# Substitutions in a nanobody directed at 7,8-dihydroneopterin aldolase

An arginine near the end of a helix carries the only full charge in a patch of otherwise apolar and neutral polar residues on 7,8-dihydroneopterin aldolase from Pseudomonadota. This enzyme of folate biosynthesis is the target, and the binder is a nanobody (VHH). All structures and binding changes described here are computational predictions, not observations.

Target sequence: MSPMDDVVFIDGLRTQALIGVYDFERNGPQPLVFDVEMTMDTRAAGSSDALGDTVDYAVVAQTIEQLCAGSAFALVEALAETIAAHLLRAFPIRTVALRVTKPQAVPAARGVGVRIVRHAA

Starting nanobody: EVQLVESGGGLVQPGGSLRLSCAASGFNFKIYAMSWVRQAPGKGLEWVATIRYIESRVDYVDSVKGRFTISRDNAKKSLYLQMNSLRAEDTAVYYCAKINLFTDLIDYRGQGTLVTVSS

Folding the sequences together gives this model.
């Protein structure tokens, strides 16, 4: 039985993407911050001490960076959907919780963005 | 620049085996899904197999299940296809293909390697 509470996570992954609807946002990439939680059963990796029994978070981070580098979405919601769908297809995870933050879009705020949760089919 | 170079094709009798290899360069190999596709003489392209990040995420066309095994070695940037119990209908040029991260469609493929299954 695989509990829903085991998580492999990435906190505060800093990257850049062309994102936003406004003209000034379309002139170049802006900073984005990702927080990712990937639900899986970690007991096999805990027993085997083998990388093949878990999700390699370094590969996940590189995947997110590459998707951001190749993207030009208007909305952070669209970018988040694309990344979440890809992670569920590429890695053996049951659920991804993904938070995408624009840390500079509203100067008075620490950041604004979206958080989504998506499940494997 | 993206390059995919297939090798290991040849002439083999029905029931025989071949192992195809594909050397990849010019991209971060380990984050991309990779496929084998084939083109029989006078036919269109047929998808054969896909492998995602890890070997447990593989898919095959029904006609090769149980006979073909796709695998990858991310350290060597190499894709493989082990073909067992070959049949005449497996005769084709086999192509290594890189899958686009956004579209899930092929964006690059190599020049191919010919597999001929004939008595």
């Amino acid at each position: 039985m695989s509990p829903m509470d085991d998580v492999v996570f990435i906190d505060g992954l800093r990257t850049q993407a062309l994102i936003g609807v406004y003209d000034f946002e379309r002139n170049g990439p802006q900073p984005l911050v990702f927080d990712v939680e990937m639900t899986m059963d970690t007991r096999a990796a805990g027993s085997s001490d083998a990388l093949g029994d878990t999700v390699d978070y370094a590969v996940v981070a590189q995947t997110i960076e590459q998707l951001c580098a190749g993207s030009a979405f208007a909305l952070v919601e669209a970018l988040a959907e694309t990344i979440a769908a890809h992670l569920l297809r590429a890695f053996p995870i049951r659920t991804v919780a993904l938070r995408v933050t624009k840390p500079q879009a509203v100067p008075a705020a620490r950041g604004v963005g979206v958080r989504i949760v998506r499940h494997a089919a | 620049e993206v390059q995919l170079v297939e090798s290991g094709g040849g002439l083999v009798q029905p029931g025989g085996s071949l192992r195809l290899s594909c050397a990849a360069s010019g991209f971060n190999f380990k984050i991309y899904a990779m496929s084998w596709v084939r083109q029989a003489p006078g036919k269109g392209l047929e998808w054969v197999a896909t492998i995602r990040y890890i070997e447990s995420r593989v898919d095959y066309v029904d006609s090769v299940k149980g006979r073909f095994t796709i695998s990858r070695d991310n350290a060597k940037k190499s894709l493989y296809l082990q073909m067992n119990s070959l049949r005449a209908e497996d005769t084709a040029v086999y192509y290594c293909a890189k899958i686009n991260l956004f579209t899930d469609l092929i964006d690059y493929r190599g020049q191919g390697t010919l597999v001929t299954v004939s008595s």

Residues are numbered sequentially along each chain, not by an antibody scheme. Each variant is made from, and compared with, the best design so far, called the incumbent.

## Asp104Gln

Glutamine replaces Asp104 in the binder's CDR3, removing a negative charge. The starting design cannot be placed reliably on the target, so the aspartate's partners are unknown. The variant underperforms in silico. Its placement is also uncertain, leaving no contacts to explain the result.

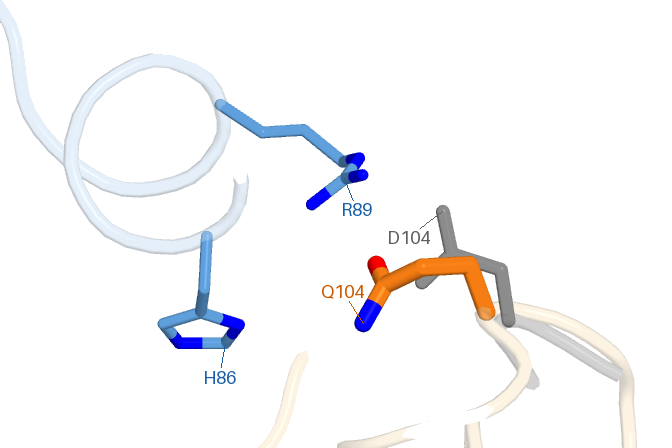
Asp104Gln is shown with target His86 and Arg89, with the old side chain in gray, the new one in orange and target residues in blue. These views use one predicted model apiece and draw its polar contacts as dashes; some don't hold up in repeat predictions, and the text doesn't count them.

## Ile31Thr

Ile31 in CDR1, whose contacts are likewise undefined, becomes the smaller, more polar threonine. In silico, this variant underperforms the starting design. No dependable binding geometry emerges, and the cause remains open.

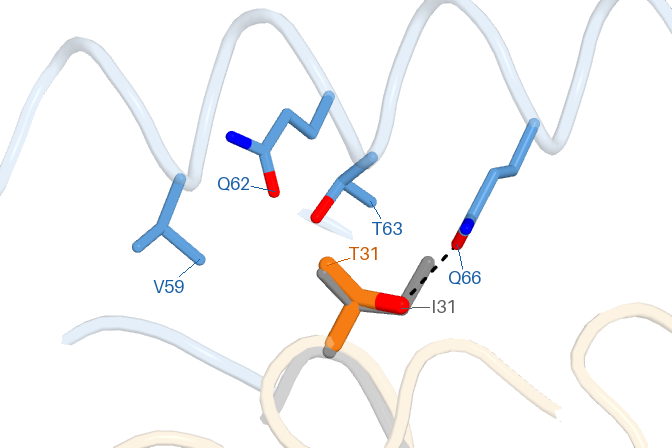
Ile31Thr is shown with target Val59, Gln62, Thr63 and Gln66.

## Ile54Ser

In CDR2, serine replaces Ile54, another residue without assignable partners. The variant outperforms the starting design in silico by a wide margin and becomes the incumbent. The nanobody now has a defined position, although Ser54 makes no persistent contact with the target. The benefit may therefore come from removing a bulky, branched side chain that hinders the loop's approach.

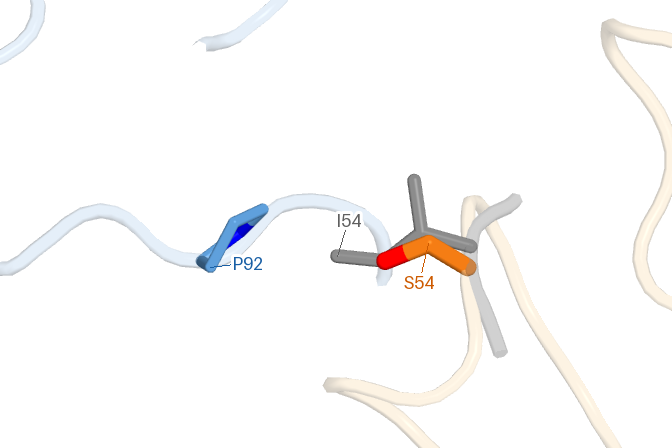
Ile54Ser is shown with target Pro92.

## Tyr53Ser

The neighbouring Tyr53 also becomes serine. The tyrosine lies against target Val55, Val59 and Phe91, hydrogen-bonds to the backbone of Asp56, and shares a main-chain hydrogen bond with Ala90. The variant outperforms the incumbent in silico, and both serines are carried forward.

Ser53 retains only the contact with target Phe91, and binder Ser56 eases away from Pro92. However, binder Ser54 now makes the main-chain bond to Ala90 and rests on Phe91, while binder Arg57 gains a hydrogen bond to the backbone of Leu88. A small residue apparently lets the whole loop settle around the end of the helix, which may be worth more than the tyrosine's own contacts.

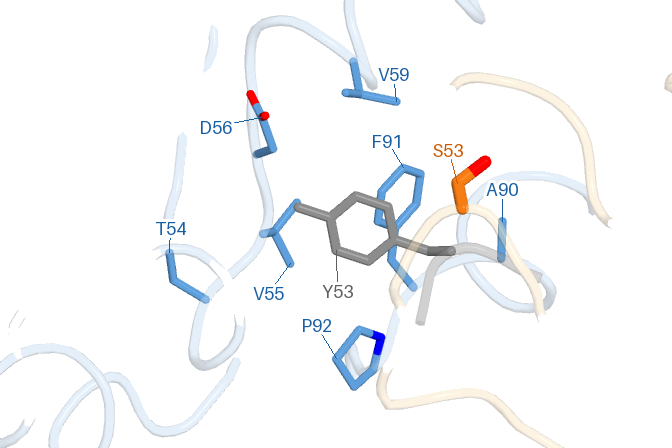
Tyr53Ser is shown with target residues including Val55, Asp56, Val59, Ala90 and Phe91.

## Ala33Leu and Arg57Tyr

Leucine replaces Ala33 in CDR1, which has no stable target contact, and tyrosine replaces Arg57 in CDR2. The arginine hydrogen-bonds to the target backbone at Leu88, Arg89 and Phe91 and lies against Phe91 and Pro92. The pair roughly matches the incumbent in silico and is not retained.

Leu33 reaches target Ala90, while Tyr57 covers Ala90, Phe91 and Pro92 without the arginine's hydrogen bonds. New bonds from binder Arg52 and Ser53 to the backbone of target Arg89 and Ala90, respectively, may offset that loss.

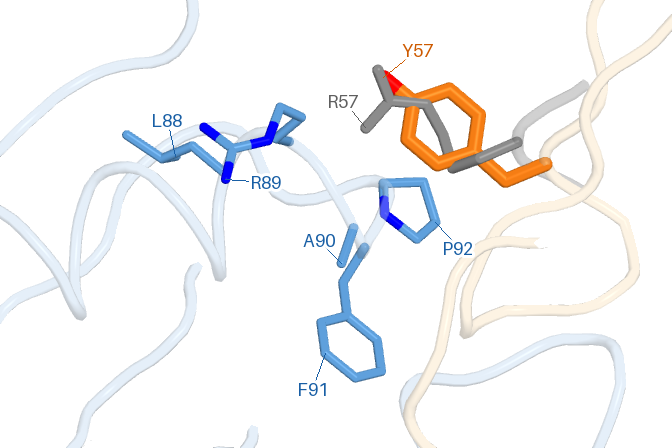
Arg57Tyr is shown with target Leu88 through Pro92.

## Ser56Thr and Arg57Tyr

Here Ser56 in CDR2, which only grazes target Pro92, becomes threonine, and the backbone-binding Arg57 again becomes tyrosine. This combination underperforms in silico. Thr56 brushes target Gly52, and Tyr57 rests on Ala90 and Phe91. Binder Ser54 loses its bond to Ala90, and binder Arg52 its packing against Arg89. A looser CDR2 is a plausible cause, though neither substitution can be singled out.

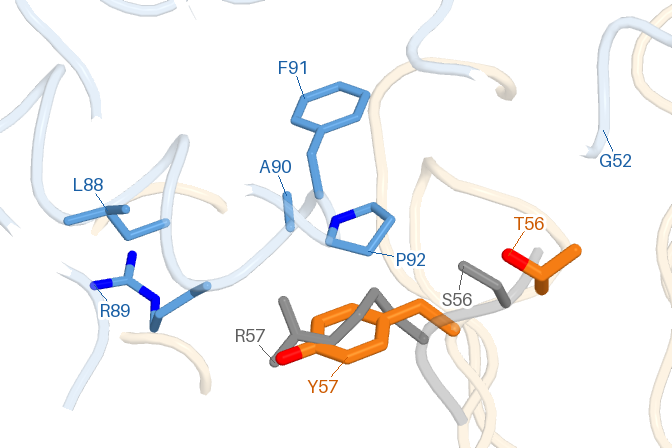
Arg57Tyr and Ser56Thr are shown with target Gly52 and Leu88 through Pro92.

## Ala33Leu and Ser56Thr

These substitutions enlarge two small binder residues: Ala33, which has no lasting partner, and Ser56, at the fringe of target Pro92. The variant underperforms severely in silico. Leu33 meets target Ala90 and Thr56 skims Gly52. Binder Arg52 gains a bond to the Arg89 backbone, while Arg57 loses its bond to Leu88. The added bulk may shift the binder against the end of the helix.

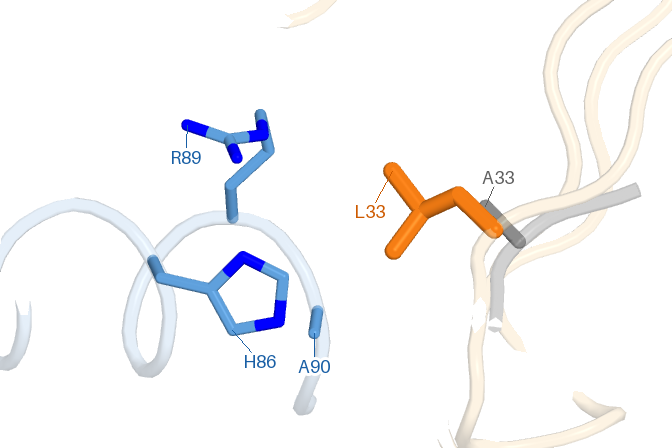
Ala33Leu is shown with target His86, Arg89 and Ala90.

## Arg57Tyr

Made alone, Arg57Tyr removes the binder side chain that bonds to the backbone of target Leu88, Arg89 and Phe91. The incumbent outperforms this variant in silico. Tyr57 lies across target Arg89, Ala90 and Phe91 but forms no hydrogen bond, and binder Arg52 stops packing against Arg89. Helix ends expose carbonyl oxygens that suit a positively charged donor, and ring packing probably does not repay their loss as partners.

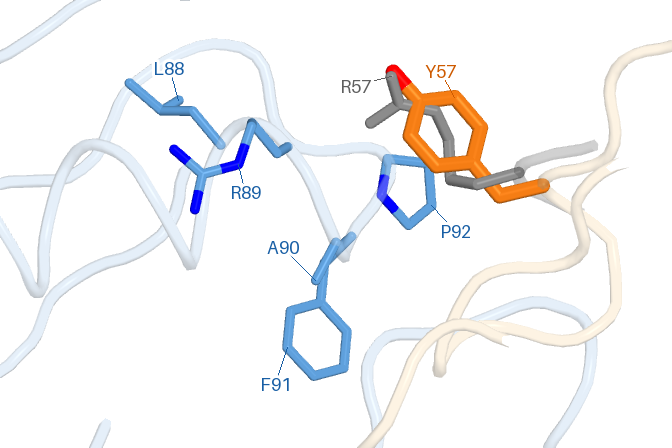
Arg57Tyr is shown with target Leu88, Arg89, Ala90, Phe91 and Pro92.

## Phe102Arg

Phe102 in CDR3, whose ring sits against target Leu67, Gly70, Ser71 and Thr82, becomes arginine. The result underperforms in silico. Arg102 hydrogen-bonds to the backbone of Leu67 and Gly70 but packs against Gly70 alone. Glycine leaves a shallow spot on a helix surface, and a flat apolar ring seems to cover it better than a flexible, charged chain.

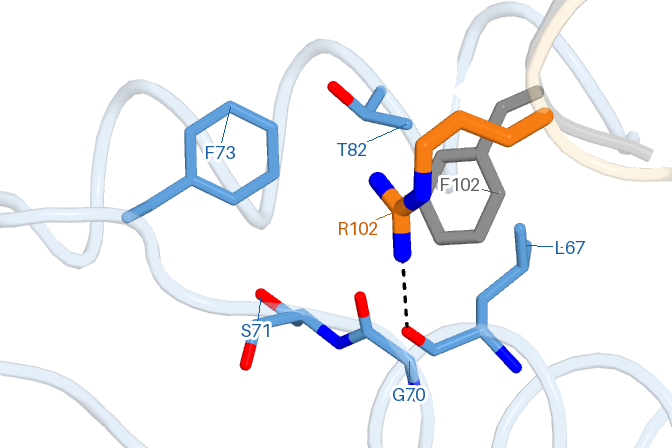
Phe102Arg is shown with target Leu67, Gly70, Ser71, Phe73 and Thr82.

## Arg57Tyr and Leu105Glu

Tyrosine again replaces Arg57, the binder's link to the backbone around target Arg89, while glutamate replaces Leu105, a CDR3 residue with no consistent contact. Together they underperform in silico. Tyr57 contacts target Ala90, Phe91 and Pro92, Glu105 finds no partner, and the backbone of binder Leu101 gains a bond to His86. Losing the arginine's hydrogen bonds could account for the decline, so the glutamate's effect is unclear.

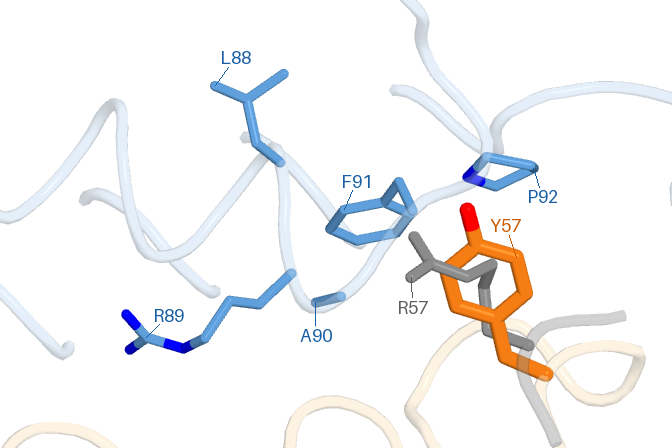
Arg57Tyr is shown with the target segment from Leu88 to Pro92.

## Ser56Thr

This substitution adds a methyl group to binder Ser56, which lightly touches target Pro92. In silico the variant is about level with the incumbent, which stays. Thr56 makes the same glancing contact, suggesting that this position contributes little to the interface.

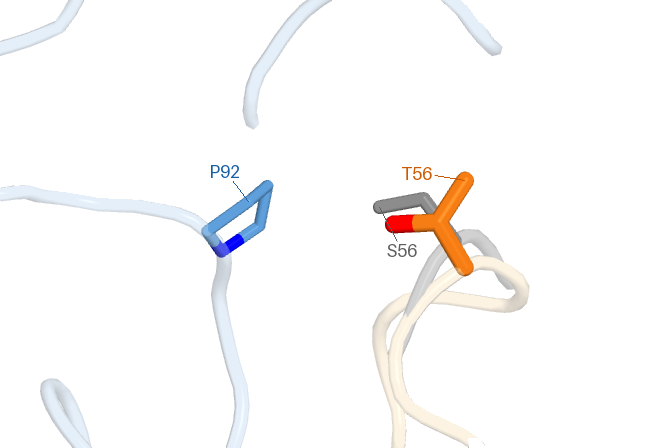
Ser56Thr is shown with target Pro92.

## Ala33Leu and Leu105Glu

Binder Ala33 becomes leucine and Leu105 becomes glutamate; neither original residue engages the target steadily. The variant underperforms in silico by a large margin. Leu33 presses on target Ala90, and Glu105 remains unengaged. The backbone of binder Leu101 gains a bond to Arg89, but binder Lys30 leaves Val59, Arg57 stops packing against Phe91, and the charge of Arg52 moves away from Arg89. Changes across all three loops suggest that the binder is displaced.

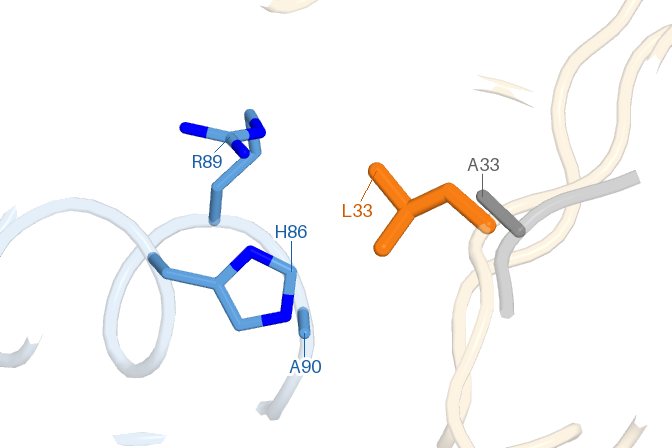
Ala33Leu is shown with target His86, Arg89 and Ala90.

## Arg57Trp

Tryptophan now replaces binder Arg57, which combines hydrogen bonds to the target backbone with packing against Phe91 and Pro92. This variant underperforms the incumbent in silico. The indole spreads over target Arg89 through Pro92 without hydrogen-bonding. Binder Ser54 loses its bond to Ala90, while Arg52 trades side-chain contact with Arg89 for a bond to its backbone. As with tyrosine, broader packing appears a poor exchange for the arginine's polar contacts.

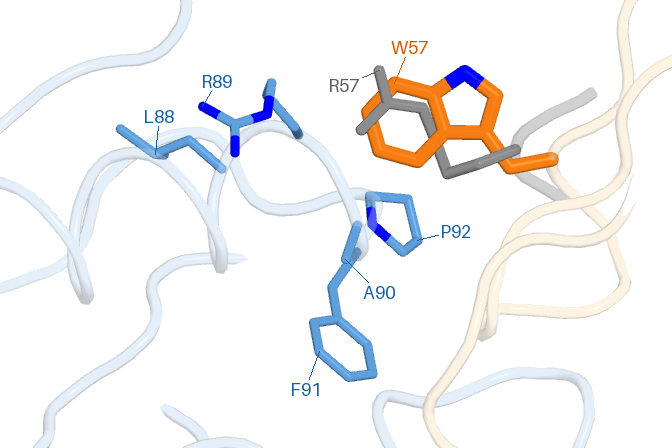
Arg57Trp is shown with target Leu88 through Pro92.

## Ala33Leu

Binder Ala33, which has no regular target contact, is changed to leucine alone. In silico, the variant underperforms heavily. Leu33 only grazes target His86 and Ala90, and the sole loss elsewhere is the close approach of like charges on binder Arg52 and target Arg89, so the contacts do not explain the result.

Leucine may crowd the binder's own loops, and it probably accounts for the large declines seen alongside Ser56Thr and Leu105Glu. Any such strain must depend on context, since the pairing with Arg57Tyr carries no clear penalty.

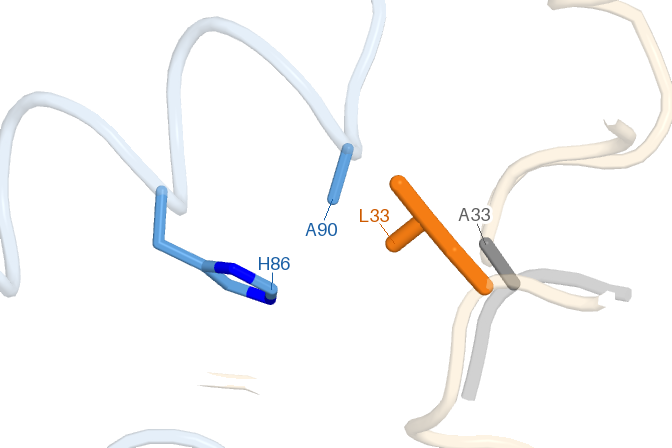
Ala33Leu is shown with target His86 and Ala90.

## Ser56Ala

Alanine removes the hydroxyl of binder Ser56, at the edge of target Pro92. Performance in silico is essentially unchanged, and serine is kept. Ala56 sits more firmly against Pro92, and binder Arg57 adds contact with Ala90. The hydroxyl thus seems dispensable and the extra packing of little value.

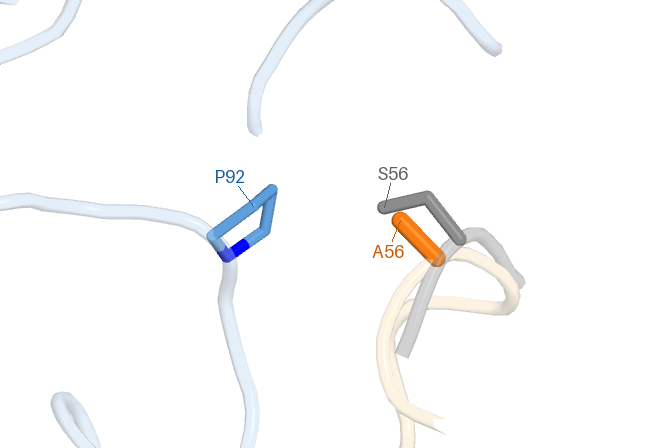
Ser56Ala is shown with target Pro92.

## Phe102Gly

Glycine deletes the ring of binder Phe102 that covers target Leu67, Gly70, Ser71 and Thr82. The trimmed variant underperforms in silico. Only a faint contact with Leu67 survives. Glycine may also loosen the loop, but lost packing is the explanation that fits both this result and Phe102Arg.

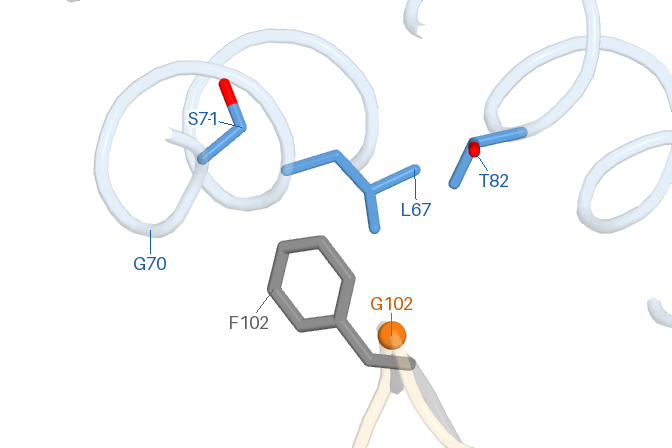
Phe102Gly is shown with target Leu67, Gly70, Ser71 and Thr82.

## Arg52Trp and Asp104Tyr

Tryptophan replaces Arg52 in CDR2, and tyrosine replaces Asp104 in CDR3. Arg52 lies against target Arg89 and Ala90, bringing positive charges close together, whereas Asp104 touches Arg89 and forms a salt bridge with it. The variant outperforms the incumbent in silico and takes its place.

Trp52 preserves the packing against Arg89 and Ala90 without the repulsion, Tyr104 hydrogen-bonds to target His86, and binder Arg57 gains contact with Ala90. These changes presumably outweigh the lost salt bridge, as aromatic rings are generally good partners for arginine. Neither substitution is tested alone, so the credit belongs to the pair.

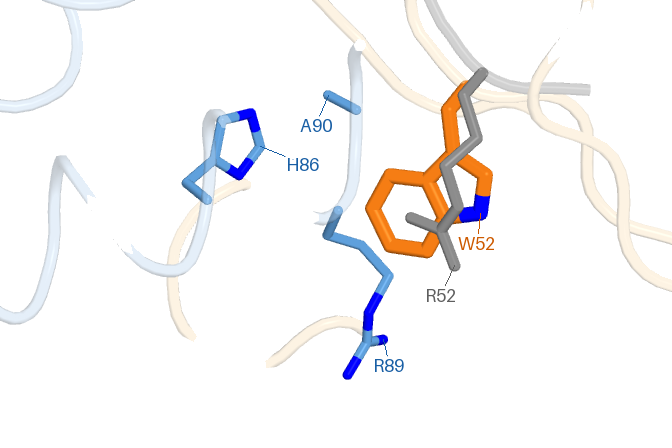
Arg52Trp is shown with target His86, Arg89 and Ala90.

## Arg52Trp, Tyr53Ser, Ile54Ser and Asp104Tyr together

The best design overall carries these four substitutions. It far outperforms the starting nanobody in silico, and its interface is predicted with confidence.

Final nanobody: EVQLVESGGGLVQPGGSLRLSCAASGFNFKIYAMSWVRQAPGKGLEWVATIWSSESRVDYVDSVKGRFTISRDNAKKSLYLQMNSLRAEDTAVYYCAKINLFTYLIDYRGQGTLVTVSS

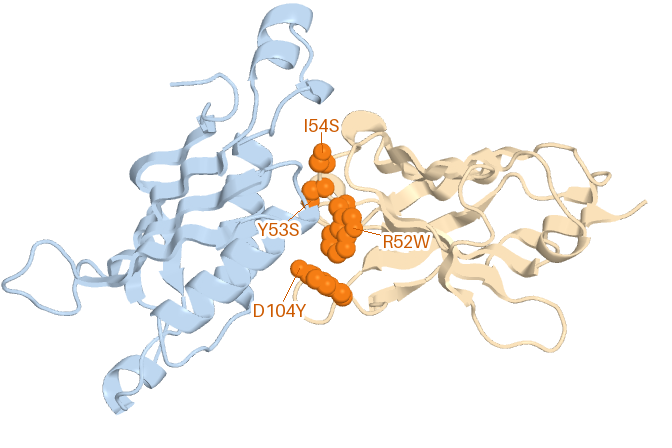
The whole final complex is shown with the target in pale blue, the binder in pale orange and the side chains that differ from the start as orange spheres.

The predictions favor a binder whose CDR2 fits closely around target Arg89 through Pro92. Small residues at binder positions 53 and 54 appear to permit that fit, with both serines against Phe91 and the Ser54 main chain bonded to Ala90. Arginine is preferred at position 57, where it finally bonds to the Arg89 backbone and lies along Ala90, Phe91 and Pro92. Facing target His86 and Arg89, tryptophan at 52 and tyrosine at 104 are jointly favored over the original charged pair.

The other loops extend the modelled interface along a second helix. In CDR3, Leu101 contacts target Gln66 and Leu67, and position 102 does best with an aromatic ring over Leu67, Gly70, Ser71 and Thr82. In CDR1, Asn28 hydrogen-bonds to target Gln62, Lys30 rests on Val59, and the apolar Ile31 lies against Gln62, Thr63 and Gln66.

Binder position 56 tolerates serine, threonine or alanine. The predictions generally disfavor leucine in place of the small Ala33, threonine at 31, the original bulky residues at 53 and 54, aromatic replacements for Arg57, and loss of the ring at 102.